# Minibinder design against an Apiospora kogelbergensis protein

The target is a fungal N-terminal domain-containing protein from Apiospora kogelbergensis, possibly a single domain of it.

Target sequence: MAEVLGAVASGVGIAQFAGGIIKTSFRIKKLLEDIKDVPEDLQRHLAQIQLLAPLLAEIDRGPSISNGALLAAADQCRQAALELDVLATDLSHQVQSSKGLQRRFRSLQVVLQKSTIARHEKRVQATIQLLTLAWQLTIYCRQNDLL

Starting binder: MLEEAIKRMKEVAEKRKDPSPPPKELFERIIKVLENPDLDEDVVSVLAMIIEYFIEVLEAKNQ

Folding the sequences together gives this model.
Amino acid sequence: MAEVLGAVASGVGIAQFAGGIIKTSFRIKKLLEDIKDVPEDLQRHLAQIQLLAPLLAEIDRGPSISNGALLAAADQCRQAALELDVLATDLSHQVQSSKGLQRRFRSLQVVLQKSTIARHEKRVQATIQLLTLAWQLTIYCRQNDLL
Amino acid sequence: MLEEAIKRMKEVAEKRKDPSPPPKELFERIIKVLENPDLDEDVVSVLAMIIEYFIEVLEAKNQ
């Protein structure tokens, strides 16, 4: 919570954190390009995150963040993005350190982490949905002069 | 905690006299997120905050 509030106060917005999620999702997508039998669920989730980029950028340009639900959702989105970024970095190092190995050994590294990747992606999706819900409520309240 | 918030949200939504579309769509999206069985405790906690905020919105709109 404090890190999100501090980031907002220093000019770092929700879109910057959401942009990090999108960048990390793209890095994971590129790591998966050489792998056969990538789960369709994972591909769909990564594609959905990329389609949310305009909405997340709009949230950052919108009204100042003042409600607790929006701030809490943004903090969870930030935490999920950081966890996914750590995973993407570890996968990149594992893939690069196996550069001299056969293609199937690189694929095996990704396959062995498939459930971990899926778990982190589901968490990212959930936090983006929470952020979207909180944002839609915030906009609705402002458009109707509520709360 | 979350179960109680969901129950209150459903009750307030059912008693609402103004069926404007945006609150209905938001209600349906909240329900769809709740159908996901893999939510961890931190996500559940934030969802509960969102539901409480939604309840406040519905009550304010009813005025």

Every structure and binding outcome below is a computed prediction, with no measurement behind it.

Variant 1. In the starting binder, the first parent, leucine 26 goes to serine and arginine 29 to lysine. Both lie in helix 2, Leu26 against the target's Gln136 and Leu137, and Arg29 against its Leu133. The variant is predicted to bind worse and is dropped. It cannot be placed reliably on the target, so its contacts are unknown. Small, polar serine may leave Leu137 uncovered, though lysine could also contribute.

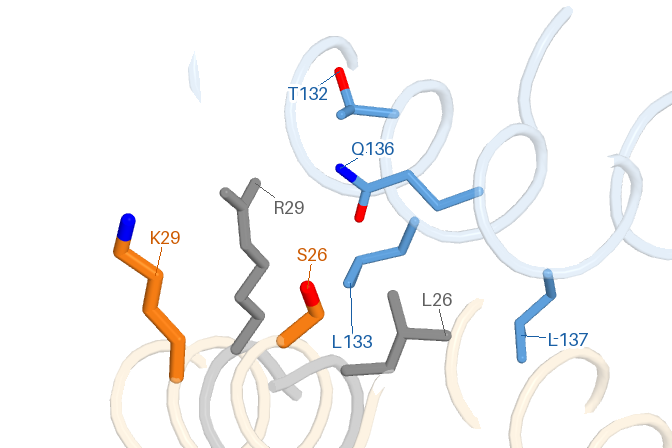
Leucine 26 to serine and arginine 29 to lysine, overlaid on the parent's pose near target Leu133, Gln136 and Leu137, with old side chains gray, new ones orange and target residues blue. Only one of the repeated predictions is pictured each time, with dashes for its possible hydrogen bonds; the discussion ignores those that don't recur across predictions.

Variant 2. Aspartate 42 becomes serine and valine 46 becomes threonine, both in helix 3. Asp42 only grazes the target's Gln76 and Arg123, while Val46 sits against its Ala72, Ala73, Gln76 and Leu130. The pair comes out ahead in the prediction and becomes the parent. Ser42 hydrogen-bonds to Arg123 and, through both side chain and backbone, to Gln76. Thr46 keeps valine's contacts and also bonds to Gln76. Pairing this amide with hydroxyls probably helps, but neither replacement is tested alone.

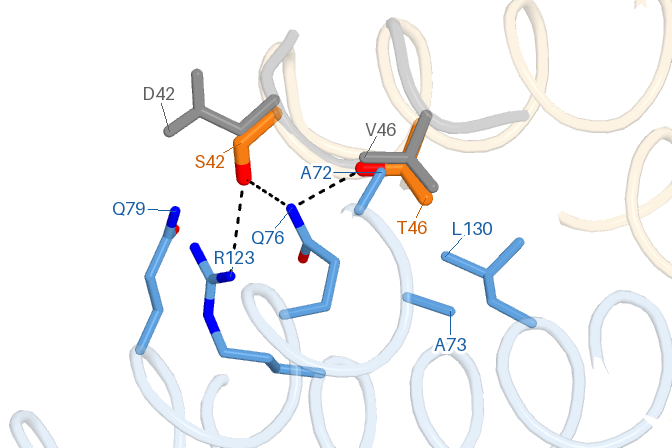
Aspartate 42 to serine and valine 46 to threonine, with target Ala72, Ala73, Gln76, Arg123 and Leu130.

Variant 3. Valine 43, which in the parent rests on the target's Ala126 from helix 3, is changed to glutamine. This variant is predicted to bind better and is carried forward. Gln43 lies against target Leu130 instead. Elsewhere, binder Asp38 settles against target Lys122, and binder Ser42 loses its bond to Arg123. Glutamine may help by reaching Leu130 with a longer side chain, and it also suits a helix better than valine.

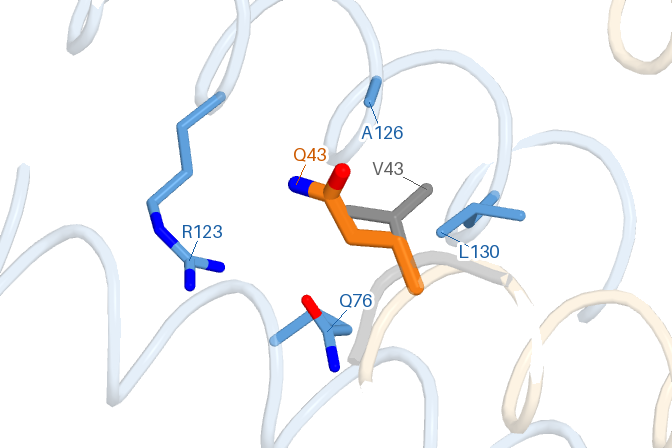
Valine 43 to glutamine, with target Gln76, Arg123, Ala126 and Leu130.

Variant 4. The replacements are valine 33 to arginine and threonine 46 to glutamate. Val33, in helix 2, touches the target's Gln129 and Leu133, and Thr46 bonds to its Gln76 among Ala72, Ala73 and Leu130. The prediction puts this variant far behind, and the parent stays. No dependable bound structure emerges. Both replacements bring a long, charged side chain to a partly nonpolar surface, where either could be hard to accommodate.

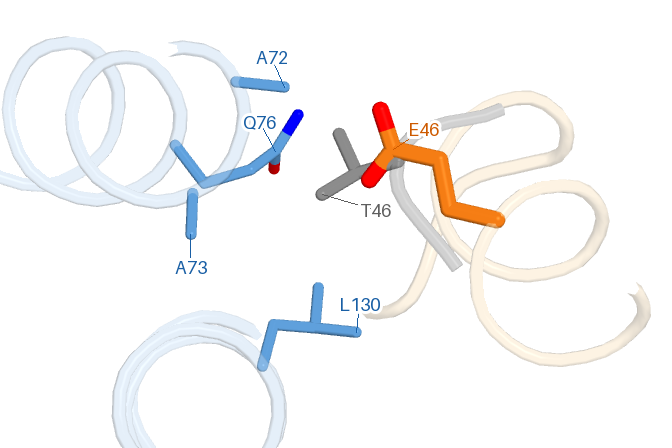
Threonine 46 to glutamate, overlaid on the parent's pose beside target Ala72, Ala73, Gln76 and Leu130.

Variant 5. Proline 23 and methionine 49 each become glutamate. Pro23, early in helix 2, leans on the target's Tyr140, and Met49, in helix 3, covers its Gly68 and Ala72. Predicted to bind far better, this variant takes over as parent. Glu23 only brushes Tyr140, Glu49 has faint contact with target Met1, Gly68, Ala69 and Ala72, and binder Ala60 leaves target Leu147. These contacts do not explain the gain, which cannot be assigned to either replacement.

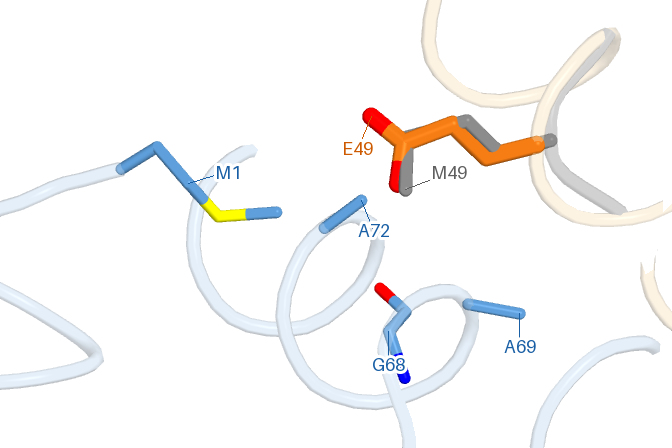
Methionine 49 to glutamate, with target Met1, Gly68, Ala69 and Ala72.

Variant 6. Aspartate 38 goes to asparagine. This loop residue lies against the target's Lys122 and forms a salt bridge with it. The variant comes out level in the prediction, so the parent is kept. Asn38 still touches Lys122 but lacks the charge for a salt bridge. That ion pair therefore seems to add little, as is common where water competes for the charges.

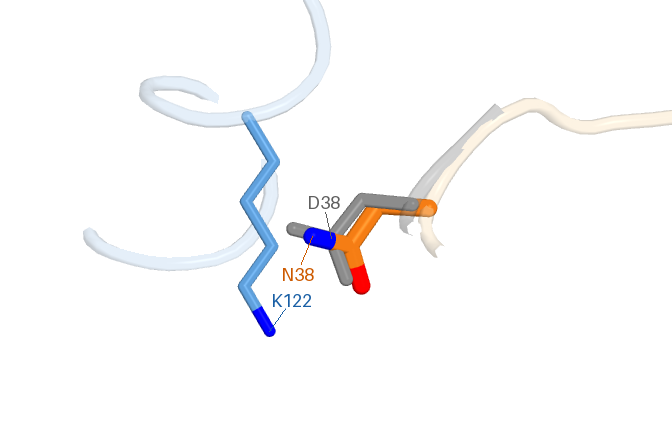
Aspartate 38 to asparagine, beside target Lys122.

Variant 7. Serine 20 is replaced by leucine and leucine 26 by phenylalanine. In the parent, Ser20 hydrogen-bonds from a loop to the target's Tyr140, and Leu26 contacts its Gln136, Leu137 and Tyr140. The variant falls behind in the prediction and is set aside. Leu20 cannot make the bond and scarcely meets Tyr140. Phe26 extends to target Leu133, while binder Arg29 loses its packing against Gln136. The missing bond, crowding by the ring, or both may be responsible.

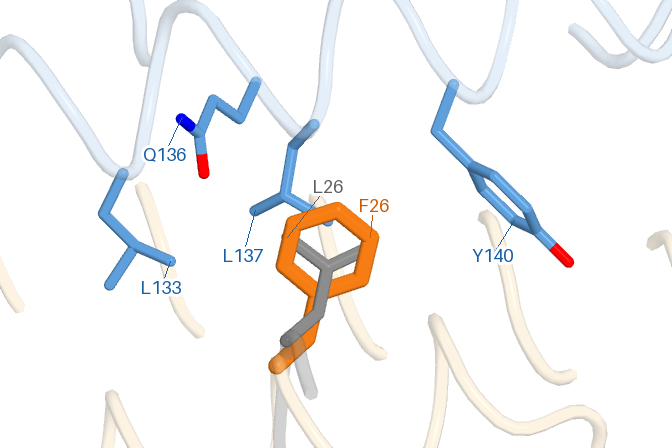
Leucine 26 to phenylalanine, with target Leu133, Gln136, Leu137 and Tyr140.

Variant 8. Valine 33 becomes leucine and tyrosine 53 becomes phenylalanine. Val33 touches the target's Gln129, while Tyr53, in helix 3, nestles among its Asn67, Ala69, Leu137, Cys141 and Leu147. Predicted binding is essentially unchanged, and the parent stands. Leu33 additionally reaches target Leu130 and Phe53 reaches Thr138, but binder Asn36 loses a hydrogen bond to Gln129. Both sites appear to tolerate a similar nonpolar side chain.

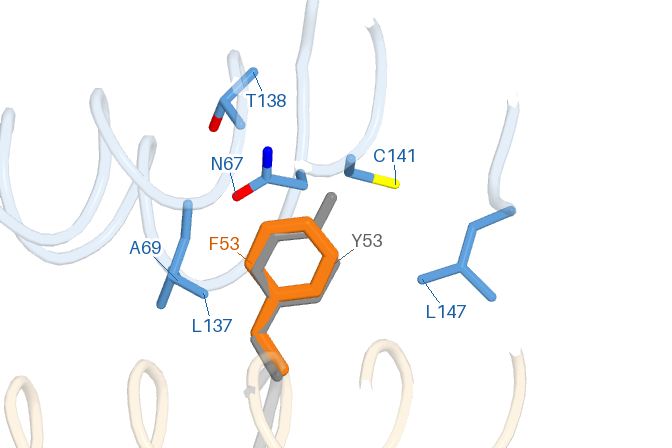
Tyrosine 53 to phenylalanine, with target Asn67, Ala69, Leu137, Thr138, Cys141 and Leu147.

Variant 9. Glutamine 43, which lies against the target's Leu130, is changed to threonine. The result is predicted to bind far worse and is not kept. Thr43 retains Leu130 and adds a hydrogen bond to target Gln76. However, binder Ser42 loses its backbone bond to Gln76, Asn36 its bond to Gln129, and Asp38 its packing against Lys122. Threonine, like the original valine, is short and branches next to the backbone, a shape that may suit this helical position poorly.

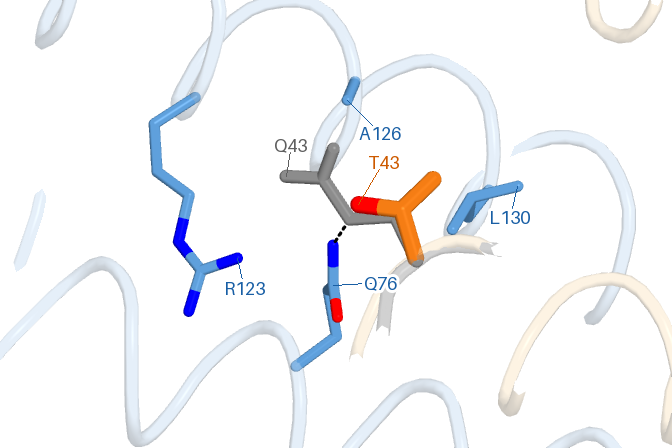
Glutamine 43 to threonine, with target Gln76, Arg123, Ala126 and Leu130.

Variant 10. Proline 22 goes to leucine and glutamate 23 to tyrosine, early in helix 2. Pro22 rests against the target's Tyr140, which Glu23 only skims. This variant comes out far behind in the prediction, leaving the parent in place. Leu22 still meets Tyr140, Tyr23 finds no lasting partner, and binder Ser20 loses its bond to Tyr140. Proline's rigidity may help position the preceding loop, although the tyrosine could equally be the cause.

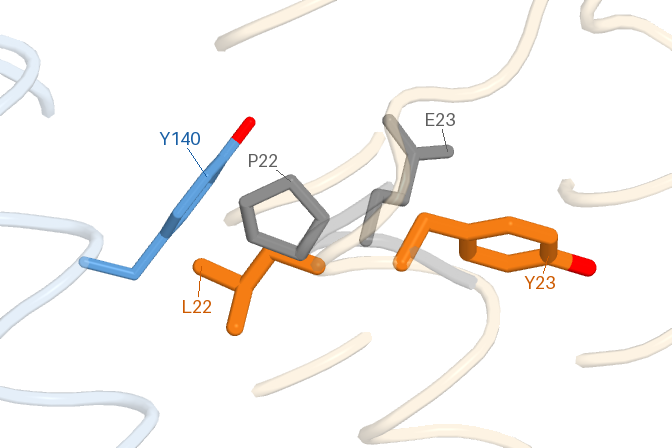
Proline 22 to leucine and glutamate 23 to tyrosine, beside target Tyr140.

Variant 11. Arginine 29 becomes glutamine. In the parent, Arg29 stretches along the target's Leu133 and Gln136 and hydrogen-bonds to the latter. The prediction barely distinguishes the two designs, and arginine stays. The shorter Gln29 makes only light contact with both residues and lacks the bond. Arginine's charge and reach thus appear dispensable here.

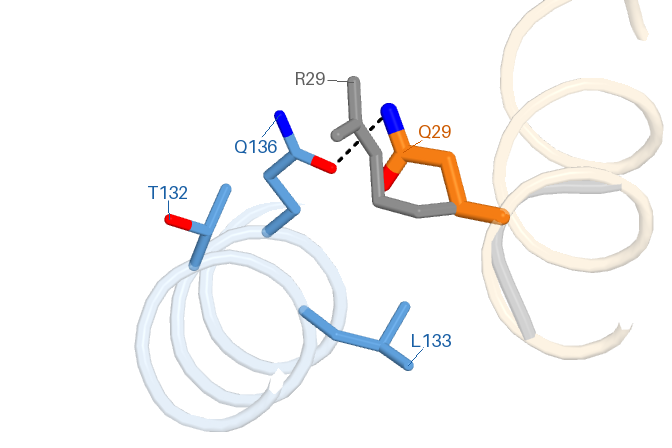
Arginine 29 to glutamine, with target Thr132, Leu133 and Gln136.

Variant 12. Aspartate 40, a loop residue salt-bridged to the target's Arg123, is lengthened to glutamate. The variant is predicted to bind about as well as the parent, which is retained. Glu40 pairs with both Arg119 and Arg123 of the target, and binder Gln43 gains a hydrogen bond to the Arg123 backbone. Glu40 also approaches the target's negatively charged Glu83, so repulsion may cancel the added attraction.

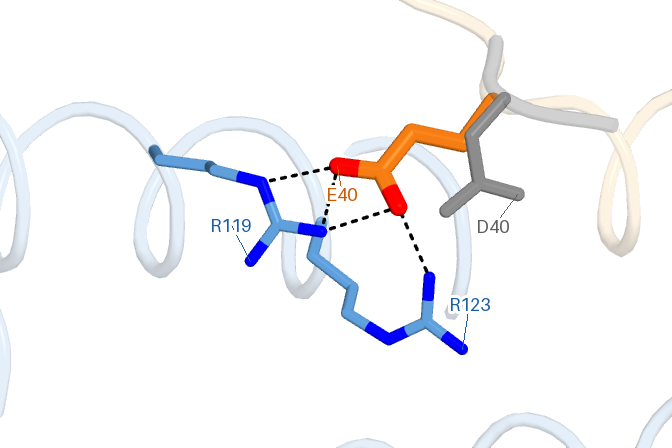
Aspartate 40 to glutamate, with target Arg119 and Arg123.

Variant 13. Within helix 3, threonine 46 goes to proline and isoleucine 50 to arginine. Thr46 bonds to the target's Gln76 and touches its Ala72, Ala73 and Leu130, while Ile50 covers its Ala69, Leu130, Leu133 and Ala134. The pair is predicted to bind far worse and is discarded. The binder adopts a different position, with Pro46 touching only Ala72 and Arg50 lying by target Asn67, Leu137 and Cys141. Binder Ser20 and Pro22 lose their hold on Tyr140. Proline probably distorts the helix, and arginine's charge is a poor match for the nonpolar patch.

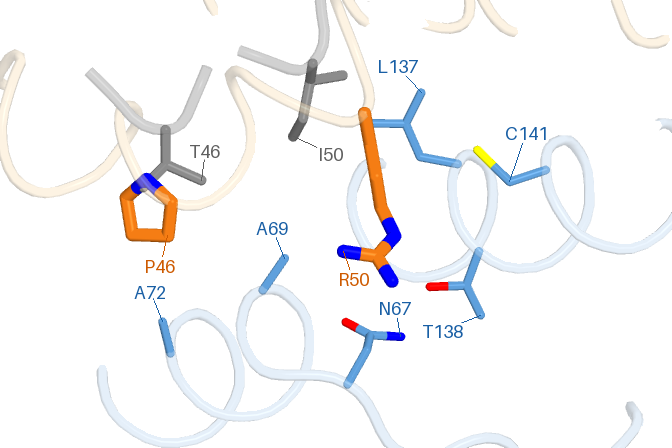
Threonine 46 to proline and isoleucine 50 to arginine, with the parent overlaid on the variant's pose near target Asn67, Ala72, Leu137 and Cys141.

Variant 14. Valine 33 is replaced by serine and isoleucine 50 by threonine. Val33 meets the target's Gln129, and Ile50 its Ala69, Leu130, Leu133 and Ala134. In the prediction the variant lands far behind, so the parent continues. Ser33 hardly reaches Gln129 or Leu133, and Thr50 keeps only Ala69 and Leu133. Binder Ser20 also loses its bond to Tyr140. The smaller, polar side chains probably leave the hydrophobic center underfilled, though their separate effects are unknown.

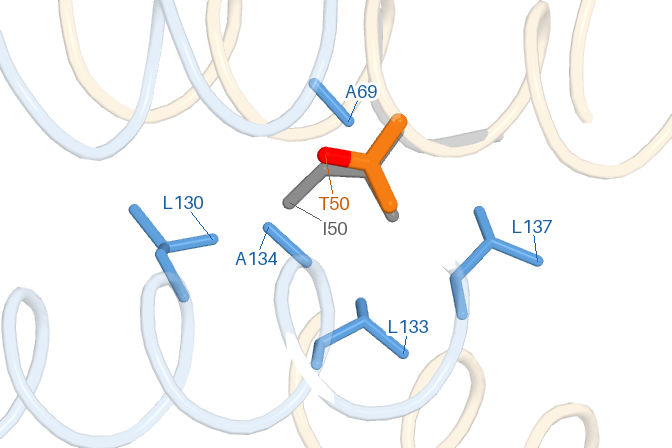
Isoleucine 50 to threonine, with target Ala69, Leu130, Leu133, Ala134 and Leu137.

Variant 15. Leucine 26 becomes isoleucine and asparagine 36 becomes aspartate. Leu26 sits against the target's Gln136, Leu137 and Tyr140, and Asn36 bonds to its Gln129 from a loop. The variant is predicted to bind neither better nor worse, and is not adopted. Ile26 keeps leucine's partners, probably because it matches its size and character. Asp36 has no persistent contact, but new hydrogen bonds from binder Arg29 to Gln129 and binder Glu25 to Gln136 may compensate.

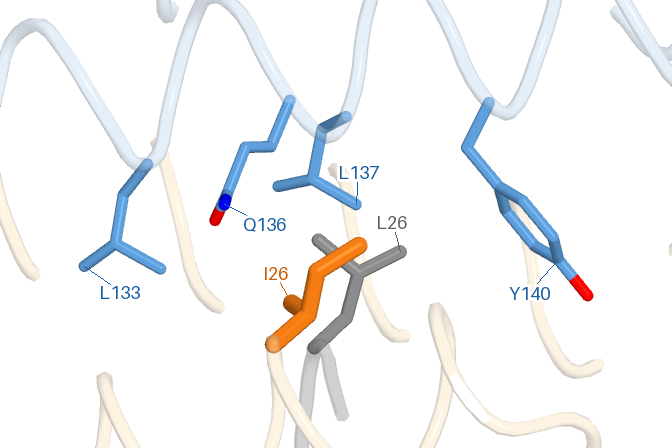
Leucine 26 to isoleucine, with target Leu133, Gln136, Leu137 and Tyr140.

Variant 16. The replacements are aspartate 38 to arginine and phenylalanine 54 to methionine. Asp38 is salt-bridged to the target's Lys122, and Phe54, in helix 3, contacts its Leu137. This combination comes out behind in the prediction, and the parent remains. Arg38 puts a positive charge near Lys122. Met54 still meets Leu137, but binder Ser20 loses its bond to Tyr140 and Tyr53 its contact with Cys141. Since neutral asparagine is tolerated at 38, repulsion or the loss of the Phe54 ring is a likelier cause than the missing salt bridge.

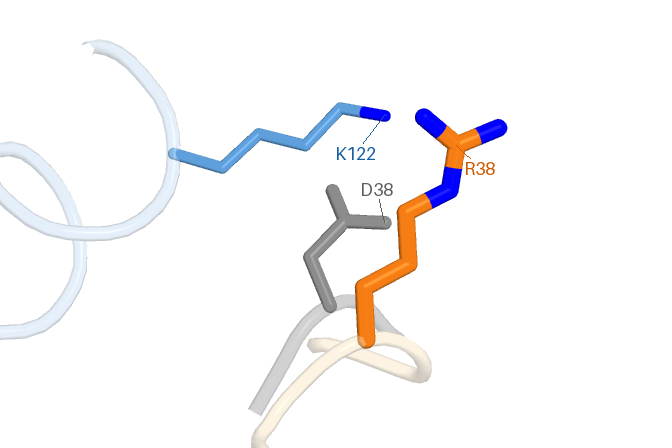
Aspartate 38 to arginine, beside target Lys122.

Variant 17. Tyrosine 53 goes to phenylalanine, this time alone. Tyr53 is surrounded by the target's Asn67, Ala69, Leu137, Cys141 and Leu147. The prediction shows a near tie, and tyrosine is kept. Phe53 has the same neighbors, and binder Ala60 gains contact with target Leu146. As variant 8 suggests, the ring seems sufficient without its hydroxyl.

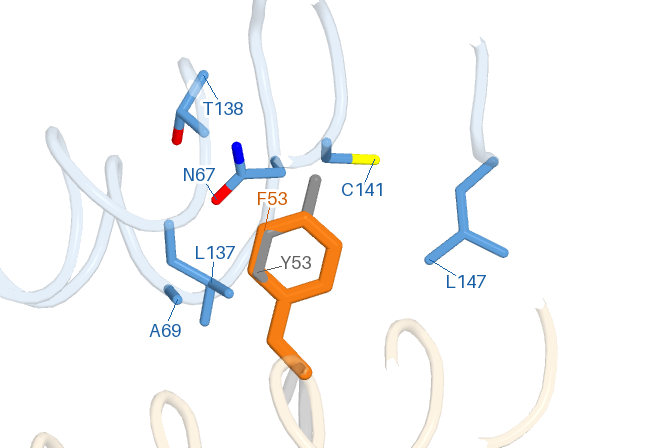
Tyrosine 53 to phenylalanine, with target Asn67, Ala69, Leu137, Thr138, Cys141 and Leu147.

The best design overall is variant 5, which is predicted to bind far better than the starting binder and has a confidently modelled interface. It carries proline 23 to glutamate, aspartate 42 to serine, valine 43 to glutamine, valine 46 to threonine and methionine 49 to glutamate.

Final binder: MLEEAIKRMKEVAEKRKDPSPPEKELFERIIKVLENPDLDESQVSTLAEIIEYFIEVLEAKNQ

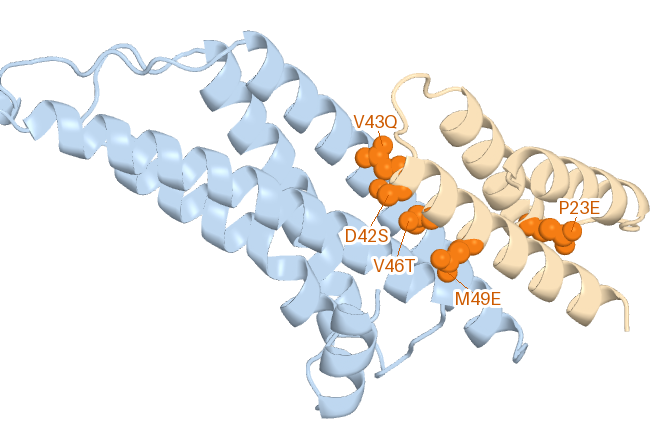
The whole final complex, with the target pale blue, the binder pale orange and side chains that differ from the start as orange spheres.

The predictions favor a binder that covers the target's Leu130, Leu133 and Leu137 with nonpolar side chains from helices 2 and 3. That means isoleucine at binder position 50, leucine or isoleucine at 26, valine or leucine at 33, and tyrosine or phenylalanine at 53. Binder Ile30, Leu47, Phe54 and Val57 extend this surface, though none is varied alone.

Around that center, the predictions favor Ser42 and Thr46 as hydrogen-bond partners for target Gln76, glutamine at 43, and the glutamates at 23 and 49 taken together. Binder Ser20 and Pro22 are worth keeping beside target Tyr140, since each variant that loses the Ser20 bond is predicted to bind worse. There is more freedom at 29, 38 and 40, where glutamine, asparagine and glutamate respectively make little predicted difference.

The clearest replacement to avoid is threonine at 43. On the weaker evidence of paired replacements, the predictions also disfavor charged or small polar residues at 33 and 50, glutamate or proline at 46, serine or phenylalanine at 26, and a positive charge at 38 facing the target's Lys122.